Student: The target is a NUDIX hydrolase from Kribbella, perhaps only one domain of the full protein. The binder is a 74-residue minibinder.
Target sequence: MTDTPSALRHPGAADGERPRARHEYGVRIGAGAVLRPGATAAVLDGERLLLTRRSDNGEWCLPGGGIDPGERPAETAEREVLEETGLTVRATELLGVYSDPDIVVVYPDGNRVQILGVLFRAEIVAGTAGVSDEVTEIGWFTAAEAAELPVIANHVPLLPTAYGLAGPYFNRPA
Starting binder sequence: MSERQSRRDKAEYRRAKARLHELERQVQREYDEGGGGEDPELMRRLNAALARTLRAKRDWRRTAPPSEMSDFFF

Predicted starting complex, target first:
Amino acid sequence: MTDTPSALRHPGAADGERPRARHEYGVRIGAGAVLRPGATAAVLDGERLLLTRRSDNGEWCLPGGGIDPGERPAETAEREVLEETGLTVRATELLGVYSDPDIVVVYPDGNRVQILGVLFRAEIVAGTAGVSDEVTEIGWFTAAEAAELPVIANHVPLLPTAYGLAGPYFNRPA
Amino acid sequence: MSERQSRRDKAEYRRAKARLHELERQVQREYDEGGGGEDPELMRRLNAALARTLRAKRDWRRTAPPSEMSDFFF
């Protein structure tokens, strides 16, 4: 659990003030859930990939979030990187799509969501990560370092593609 | 009262986010036009808009009903 050797850290804000989403696992439990579109970004600086840390459970993830009506998915990925890390990035390549029917996000009101995510390569245009004290905790990790991190389950299989070590991802059966 | 406050907080977040997105697009355009370096005034405005957006998001999260948590996508 303490395998974060090169992370920039902000102490978690008072996010314990609000109930948190949780994950449920089971064979195709997503069949009973609502499908929600999102977009994520793989941002490399050299061999290091940008990850953000959830303040509620300490798990790491690729920056990203839900697609707002009126956005293209690439715009969502760019906006979420900016909001979470302070970096302005350009999505330059589609890296894959992911949706795991065995994983459901459950919100405090009982809504159950299966994520449909689109992953993009994104390149830094401007800014420096972590310039705002109010962004989420972030870090830059080599592939070896990330393999030791507690990364959210939906994003673990994306990591080889995010590092450019594998081709496009689309949830091949195990 | 808390519902009215939540609606006001959500509206501020949406306005702040729209402004941030507009400035982000401007940064993208200047990069495309081969500006070579960051325009300091544009980056100052972008950073101010980001700070406003993050404050608004924090405020809204405190007042949002549970039914709106899916709008944050995790």
What does the site look like?

Tutor: NUDIX hydrolases typically cleave nucleoside diphosphates linked to another group. The site here is mixed. One target helix offers acids (E75, E78, E83) around a greasy L82, with R79 nearby. Beside it are strand residues T88, V89, R90, V125 and A126, and further off lie R18, R36 and Y107. The binder lays two helices over this surface, and its C-terminal loop reaches Y107. Every structure and every outcome we discuss is a computer prediction, not a laboratory measurement.

Student: The first round joins three substitutions, E38→P/L54→N/S67→R. Where does this variant land relative to the incumbent, which is still the starting design?

Tutor: Below it, by prediction, so the incumbent stays. In the incumbent, binder E38 sits in the loop between the helices, against target A126, and its side chain hydrogen-bonds to the backbone of G127. L54, on helix 2, rests on S132, while S67 only grazes D109. P38 keeps A126 but loses the hydrogen bond, N54 merely brushes E83 and D133, and R67 skims D109 and N111. Proline's side chain cannot hydrogen-bond, which may contribute, but the three changes can't be separated.

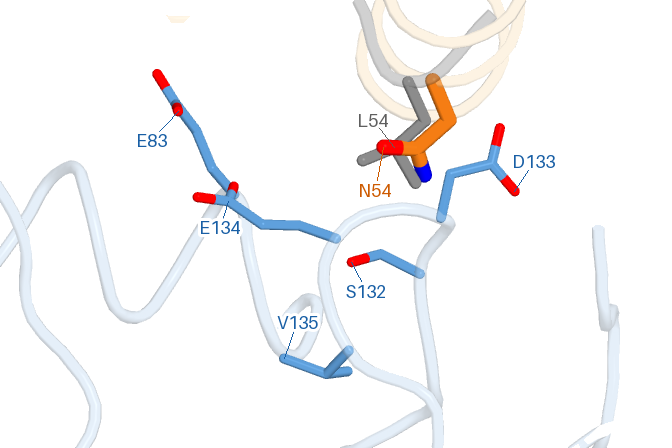
Binder L54→N with target residues E83, S132, D133, E134 and V135; the old side chain is gray, the new one orange and the target blue. The close-ups each come from a single predicted structure, whose polar contacts are dashed; the text counts only contacts that most of the models share.

Student: Next is H21→N, alone, on helix 1. How would you characterise its impact on the bound state?

Tutor: The bound state is predicted to be destabilised, and the incumbent stays. H21 has no steady target contact, and N21 only touches E71 and R79 lightly. Elsewhere, binder K57 gains a salt bridge with E83, but E38 loses both A126 and G127. Those losses may outweigh the gain, though nothing at position 21 itself explains the result.

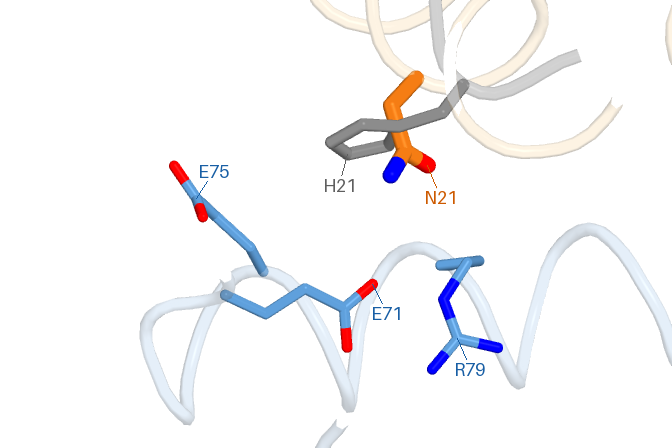
Binder H21→N near target residues E71, E75 and R79.

Student: Would the binder bind better or worse after R8→E, near the start of helix 1?

Tutor: Neither; it is predicted to be similar, so the incumbent stays. R8 has no steady contact with the target, and neither does E8. Even a full charge reversal probably matters little where no target residue is close.

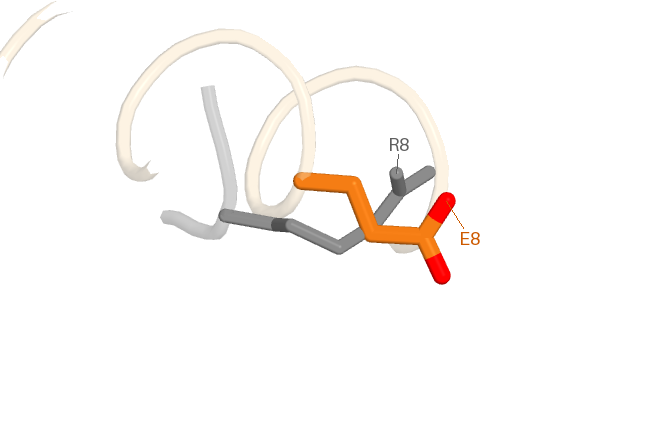
Binder R8→E, with no target residue close enough to be drawn.

Student: Sort R61→Q, towards the end of helix 2, into one of three bins: stronger binder, weaker binder, or no change.

Tutor: Weaker binder, by prediction; the incumbent stays. R61 grazes target R18, and Q61 grazes E134 instead. Moving an arginine's charge away from another arginine might have been expected to help, so these faint contacts don't explain the drop.

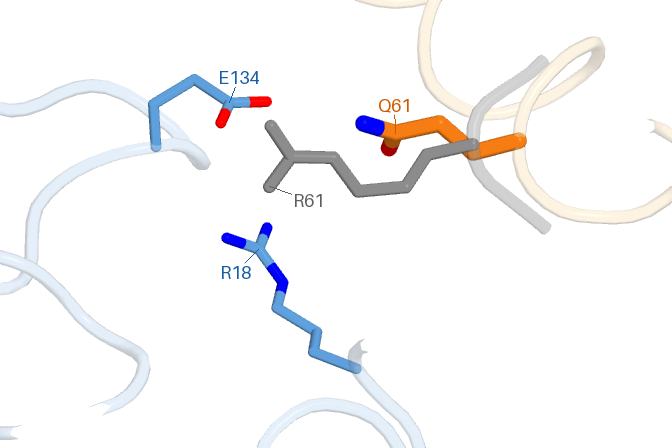
Binder R61→Q near target residues R18 and E134.

Student: Now R14→Q/E24→K/R61→F together. Which direction does binding to the target go?

Tutor: Upward: binding is predicted to improve, and this triple variant becomes the incumbent. E24, on helix 1, packs on L82 but sits close to E78, acid beside acid. K24 packs on both and forms a salt bridge with E78. F61 packs on R18, which R61 only grazed, and its backbone hydrogen-bonds to R18. Position 14 touches nothing before or after. Elsewhere, Y13 gains a hydrogen bond to E83 and K57 a salt bridge with it, while Q28 trades a hydrogen bond to R90 for one to E78. Swapping repulsion for attraction at position 24 is a plausible contributor, but the round doesn't isolate it from F61.

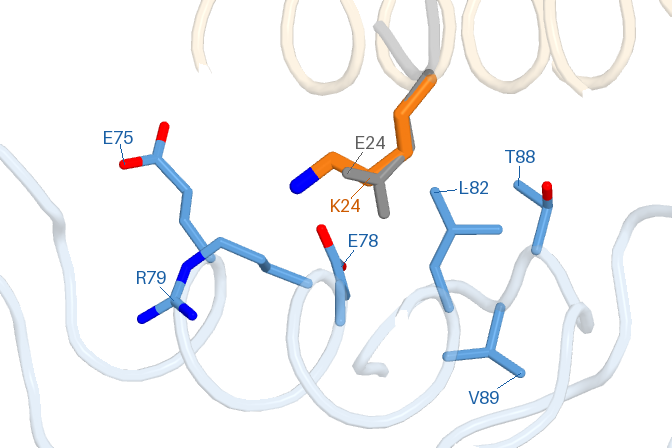
Binder E24→K among target residues E75, E78, R79, L82, T88 and V89.

Student: On that new incumbent, the next round is E38→S/M43→P/S67→Q. Where does it land relative to the incumbent?

Tutor: Far below it, by prediction, so the incumbent stays. There, E38 and M43, the latter on helix 2, both pack on A126, and S67 skims D109. For the variant, the model can't place the binder reliably, so there are no new contacts to read. Proline tends to disrupt helices, which makes P43 a natural suspect, though the other two changes came with it.

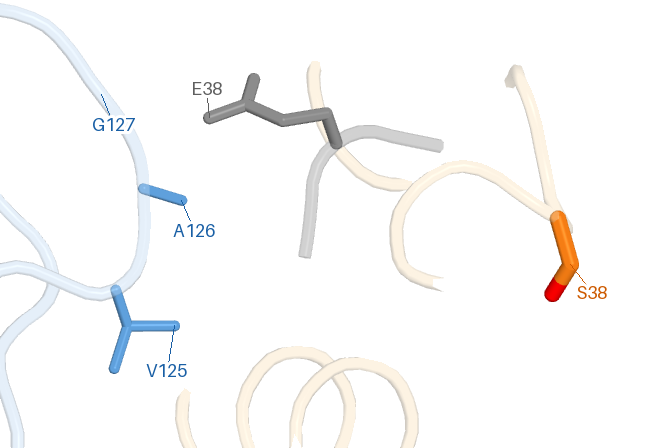
Binder E38→S, laid onto the earlier design's pose, near target residues V125, A126 and G127.

Student: How would you characterise the impact of L50→N, in the middle of helix 2, on the bound state?

Tutor: Strongly destabilised, according to the prediction, and the incumbent stays. L50 packs on L82 and E83. With N50 the model loses confidence in where the binder sits. The likely reason is polarity: asparagine is a poor partner for a greasy leucine such as L82.

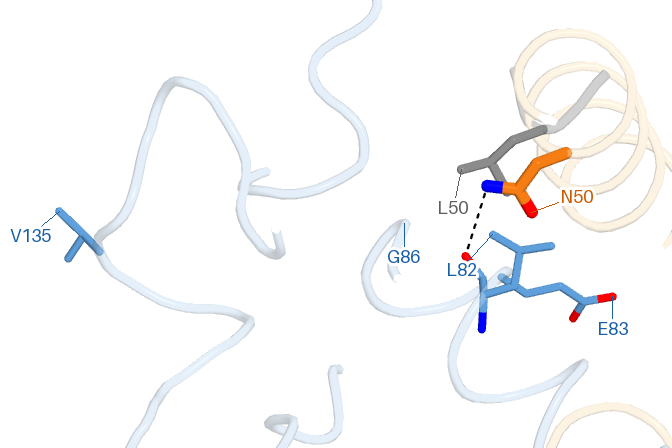
Binder L50→N near target residues L82, E83, G86 and V135.

Student: H21→N comes back, this time on the new incumbent. Would the binder bind better or worse?

Tutor: Better, by prediction, and the variant carrying it becomes the incumbent. Here H21 hydrogen-bonds to E71 and packs on R79, whereas N21 only brushes both. The local contacts therefore get weaker, and they don't explain the gain. In the C-terminal loop, S70 picks up a hydrogen bond to R36, which may help. The same substitution was predicted to hurt the starting design, so its effect depends on the surrounding sequence.

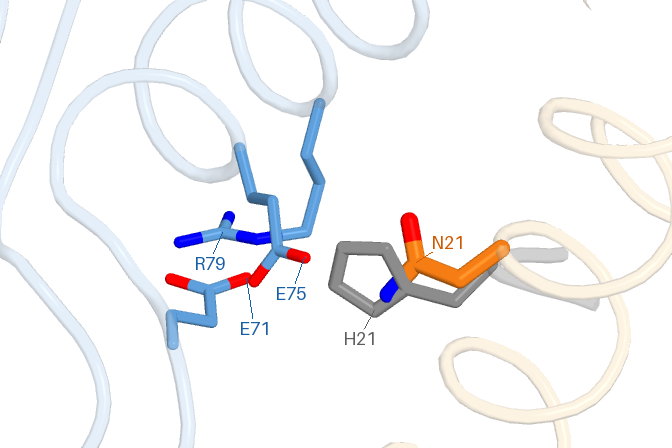
Binder H21→N in the later design, with target residues E71, E75 and R79.

Student: Sort G35→P/R62→N/S70→K: stronger binder, weaker binder, or no change?

Tutor: No change, by prediction; the incumbent stays. Position 35, in the loop between the helices, has no steady contact either way, and position 62 grazes R18 with either residue. S70 hydrogen-bonds to R36 and packs on Y107. K70 packs on both, and its backbone hydrogen-bonds to R36. L50 also shifts from L82 to E83. Lysine's longer chain adds contact, but its charge matches R36's, so the two effects may cancel.

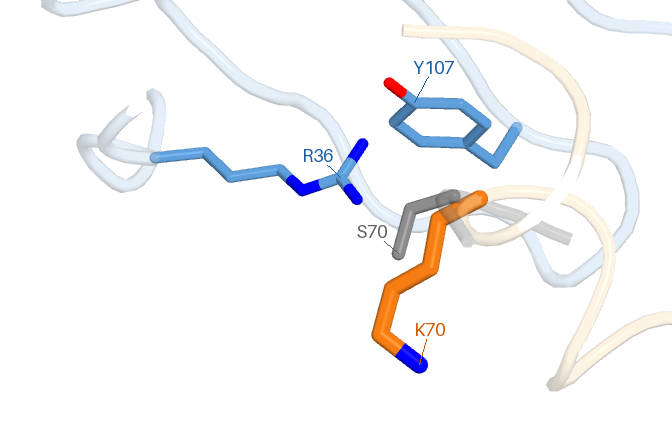
Binder S70→K near target residues R36 and Y107.

Student: And R62→N on its own: what is the direction of any change in binding?

Tutor: No directional change is predicted, and the incumbent stays. R62 and N62 both barely reach R18. S70 loses its hydrogen bond to R36 here without a predicted penalty, so that bond may count for less than the H21→N round suggested.

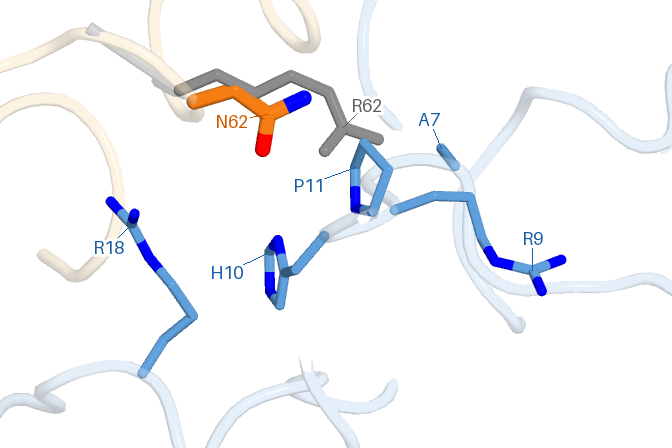
Binder R62→N near target residues A7, R9, H10, P11 and R18.

Student: Where does Q28→I/D32→E/S70→K land relative to the incumbent?

Tutor: On par, by prediction, so the incumbent stays. On helix 1, Q28's side chain hydrogen-bonds to E78 and to the backbone of V89, and it packs on R90. I28 keeps only the packing, since its side chain can't hydrogen-bond. E32 keeps D32's salt bridge with R90 and also packs on it. K70 again touches R36 and Y107, and L54 gains E83. Those gains may offset the lost hydrogen bonds, but the round can't show which matters.

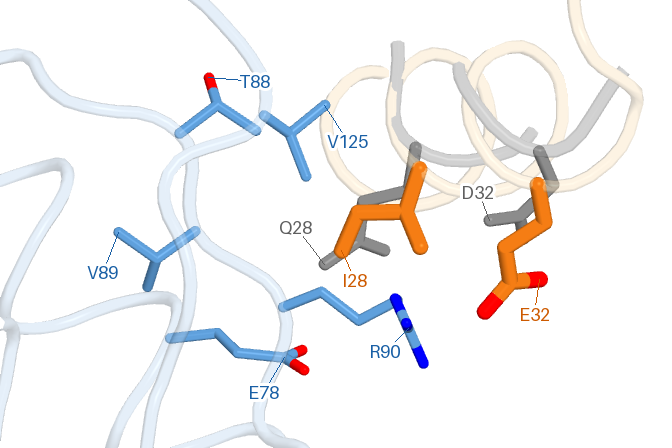
Binder Q28→I and D32→E among target residues E78, T88, V89, R90 and V125.

Student: How would you characterise the impact of L20→Y, on helix 1, on the bound state?

Tutor: It is predicted to be strongly destabilised, and the incumbent stays. L20 packs on L82. With Y20, the model no longer settles on a trustworthy placement. Tyrosine is much bulkier than leucine, so it may simply not fit between the helix and the target.

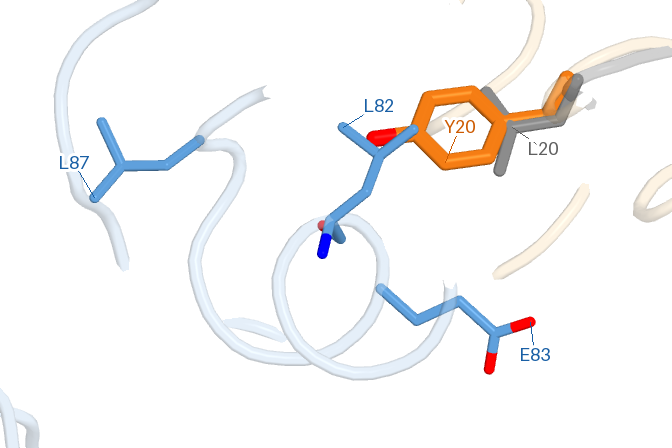
Binder L20→Y, laid onto the earlier design's pose, near target residues L82, E83 and L87.

Student: Would the binder bind better or worse after R25→D/T63→S/S70→K?

Tutor: Worse, by prediction; the incumbent stays. R25, on helix 1, has no steady contact, but D25 lands near E75 and E78, all of them acids. S63 only grazes R18, where T63 touched nothing steadily. K70 packs on Y107, with its backbone hydrogen-bonded to R36. L54 gains E83, while F74 loses R36. Repulsion at D25 is the likeliest cause, since S70→K also appeared in two rounds predicted to be level, but T63→S isn't ruled out.

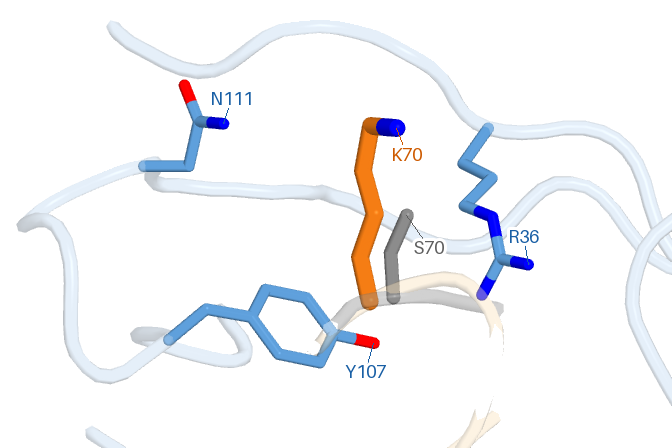
Binder S70→K near target residues R36, Y107 and N111.

Student: Which bin does P66→N, in the C-terminal loop, belong in: stronger, weaker, or no change?

Tutor: No change, by prediction, and the incumbent stays. P66 packs on P108 and D109. N66 keeps both and adds a hydrogen bond to R18. That extra bond brings no predicted gain, perhaps because a polar group gives up water to make it.

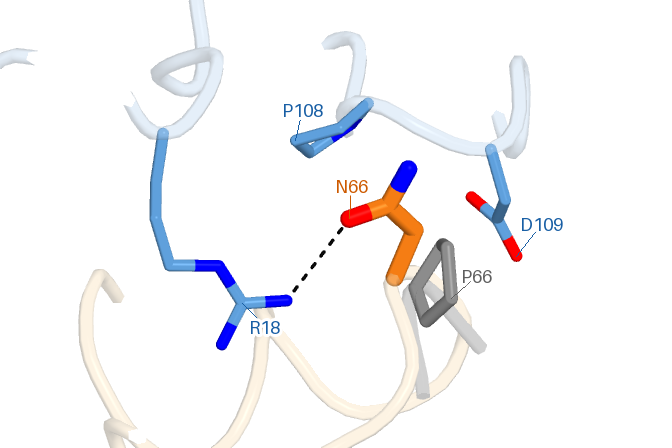
Binder P66→N near target residues R18, P108 and D109.

Student: Last is F73→M, also in the C-terminal loop. Which direction does binding go?

Tutor: Downward: binding is predicted to deteriorate, so the incumbent stays. F73 packs on R20 and D56, and its backbone hydrogen-bonds to Y107. M73 packs only on A21, and R62's new backbone hydrogen bond to R18 doesn't make up for it. Methionine lacks the aromatic ring that can stack on an arginine such as R20, which may be part of the loss.

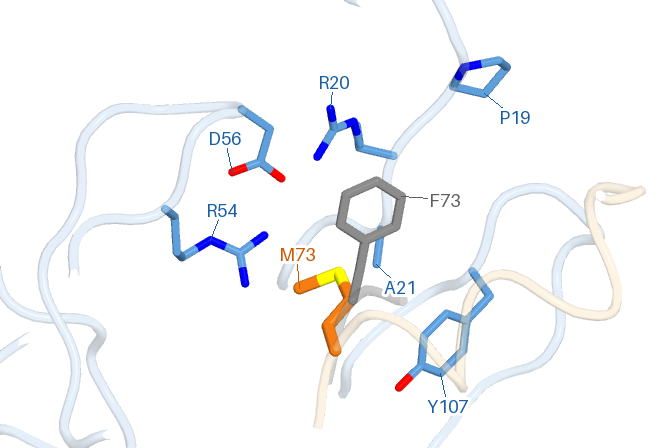
Binder F73→M among target residues P19, R20, A21, R54, D56 and Y107.

Student: So which design finishes best?

Tutor: The one carrying R14→Q/E24→K/R61→F plus H21→N. It is predicted to be far better than the starting design, though whether it really binds is unknown.
Final binder sequence: MSERQSRRDKAEYQRAKARLNELKRQVQREYDEGGGGEDPELMRRLNAALARTLRAKRDWFRTAPPSEMSDFFF

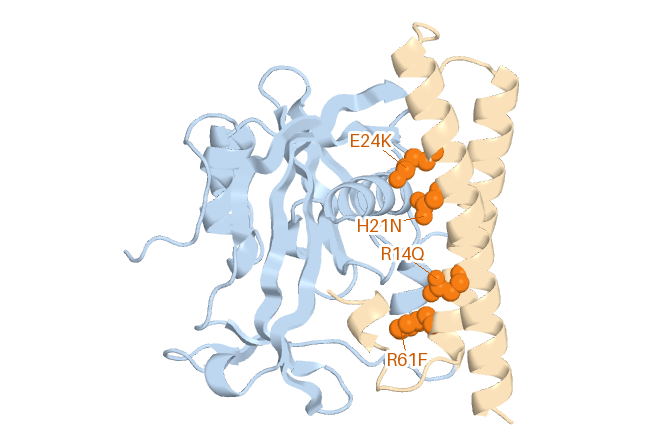
The whole final complex, with the target pale blue, the binder pale orange and the side chains that differ from the start shown as orange spheres.

Student: What does this target want from a binder?

Tutor: The predictions favor a greasy core over L82. Positions 20 and 50 need leucine: tyrosine at 20 and asparagine at 50 were each very costly alone. L46 packs there too, though it was never varied. Around that core, the target's acids favor basic side chains: K24 meets E78, K57 meets E83 and E134, and K17 meets D68. Avoid acids facing E75 and E78, as the D25 round suggests, with some doubt because its changes came together. R90 is the opposite case and suits an acid at position 32, where aspartate and glutamate both keep the salt bridge.

At the other end, keep phenylalanine at 73. F61 over R18 looks favorable, but it shares its credit with K24. Proline at 43, within helix 2, is best avoided, though that too was tested only in company. Positions 8, 62 and 66 tolerated their single substitutions, so they are freer to vary. Position 21 depends on context, so retest it whenever its surroundings change.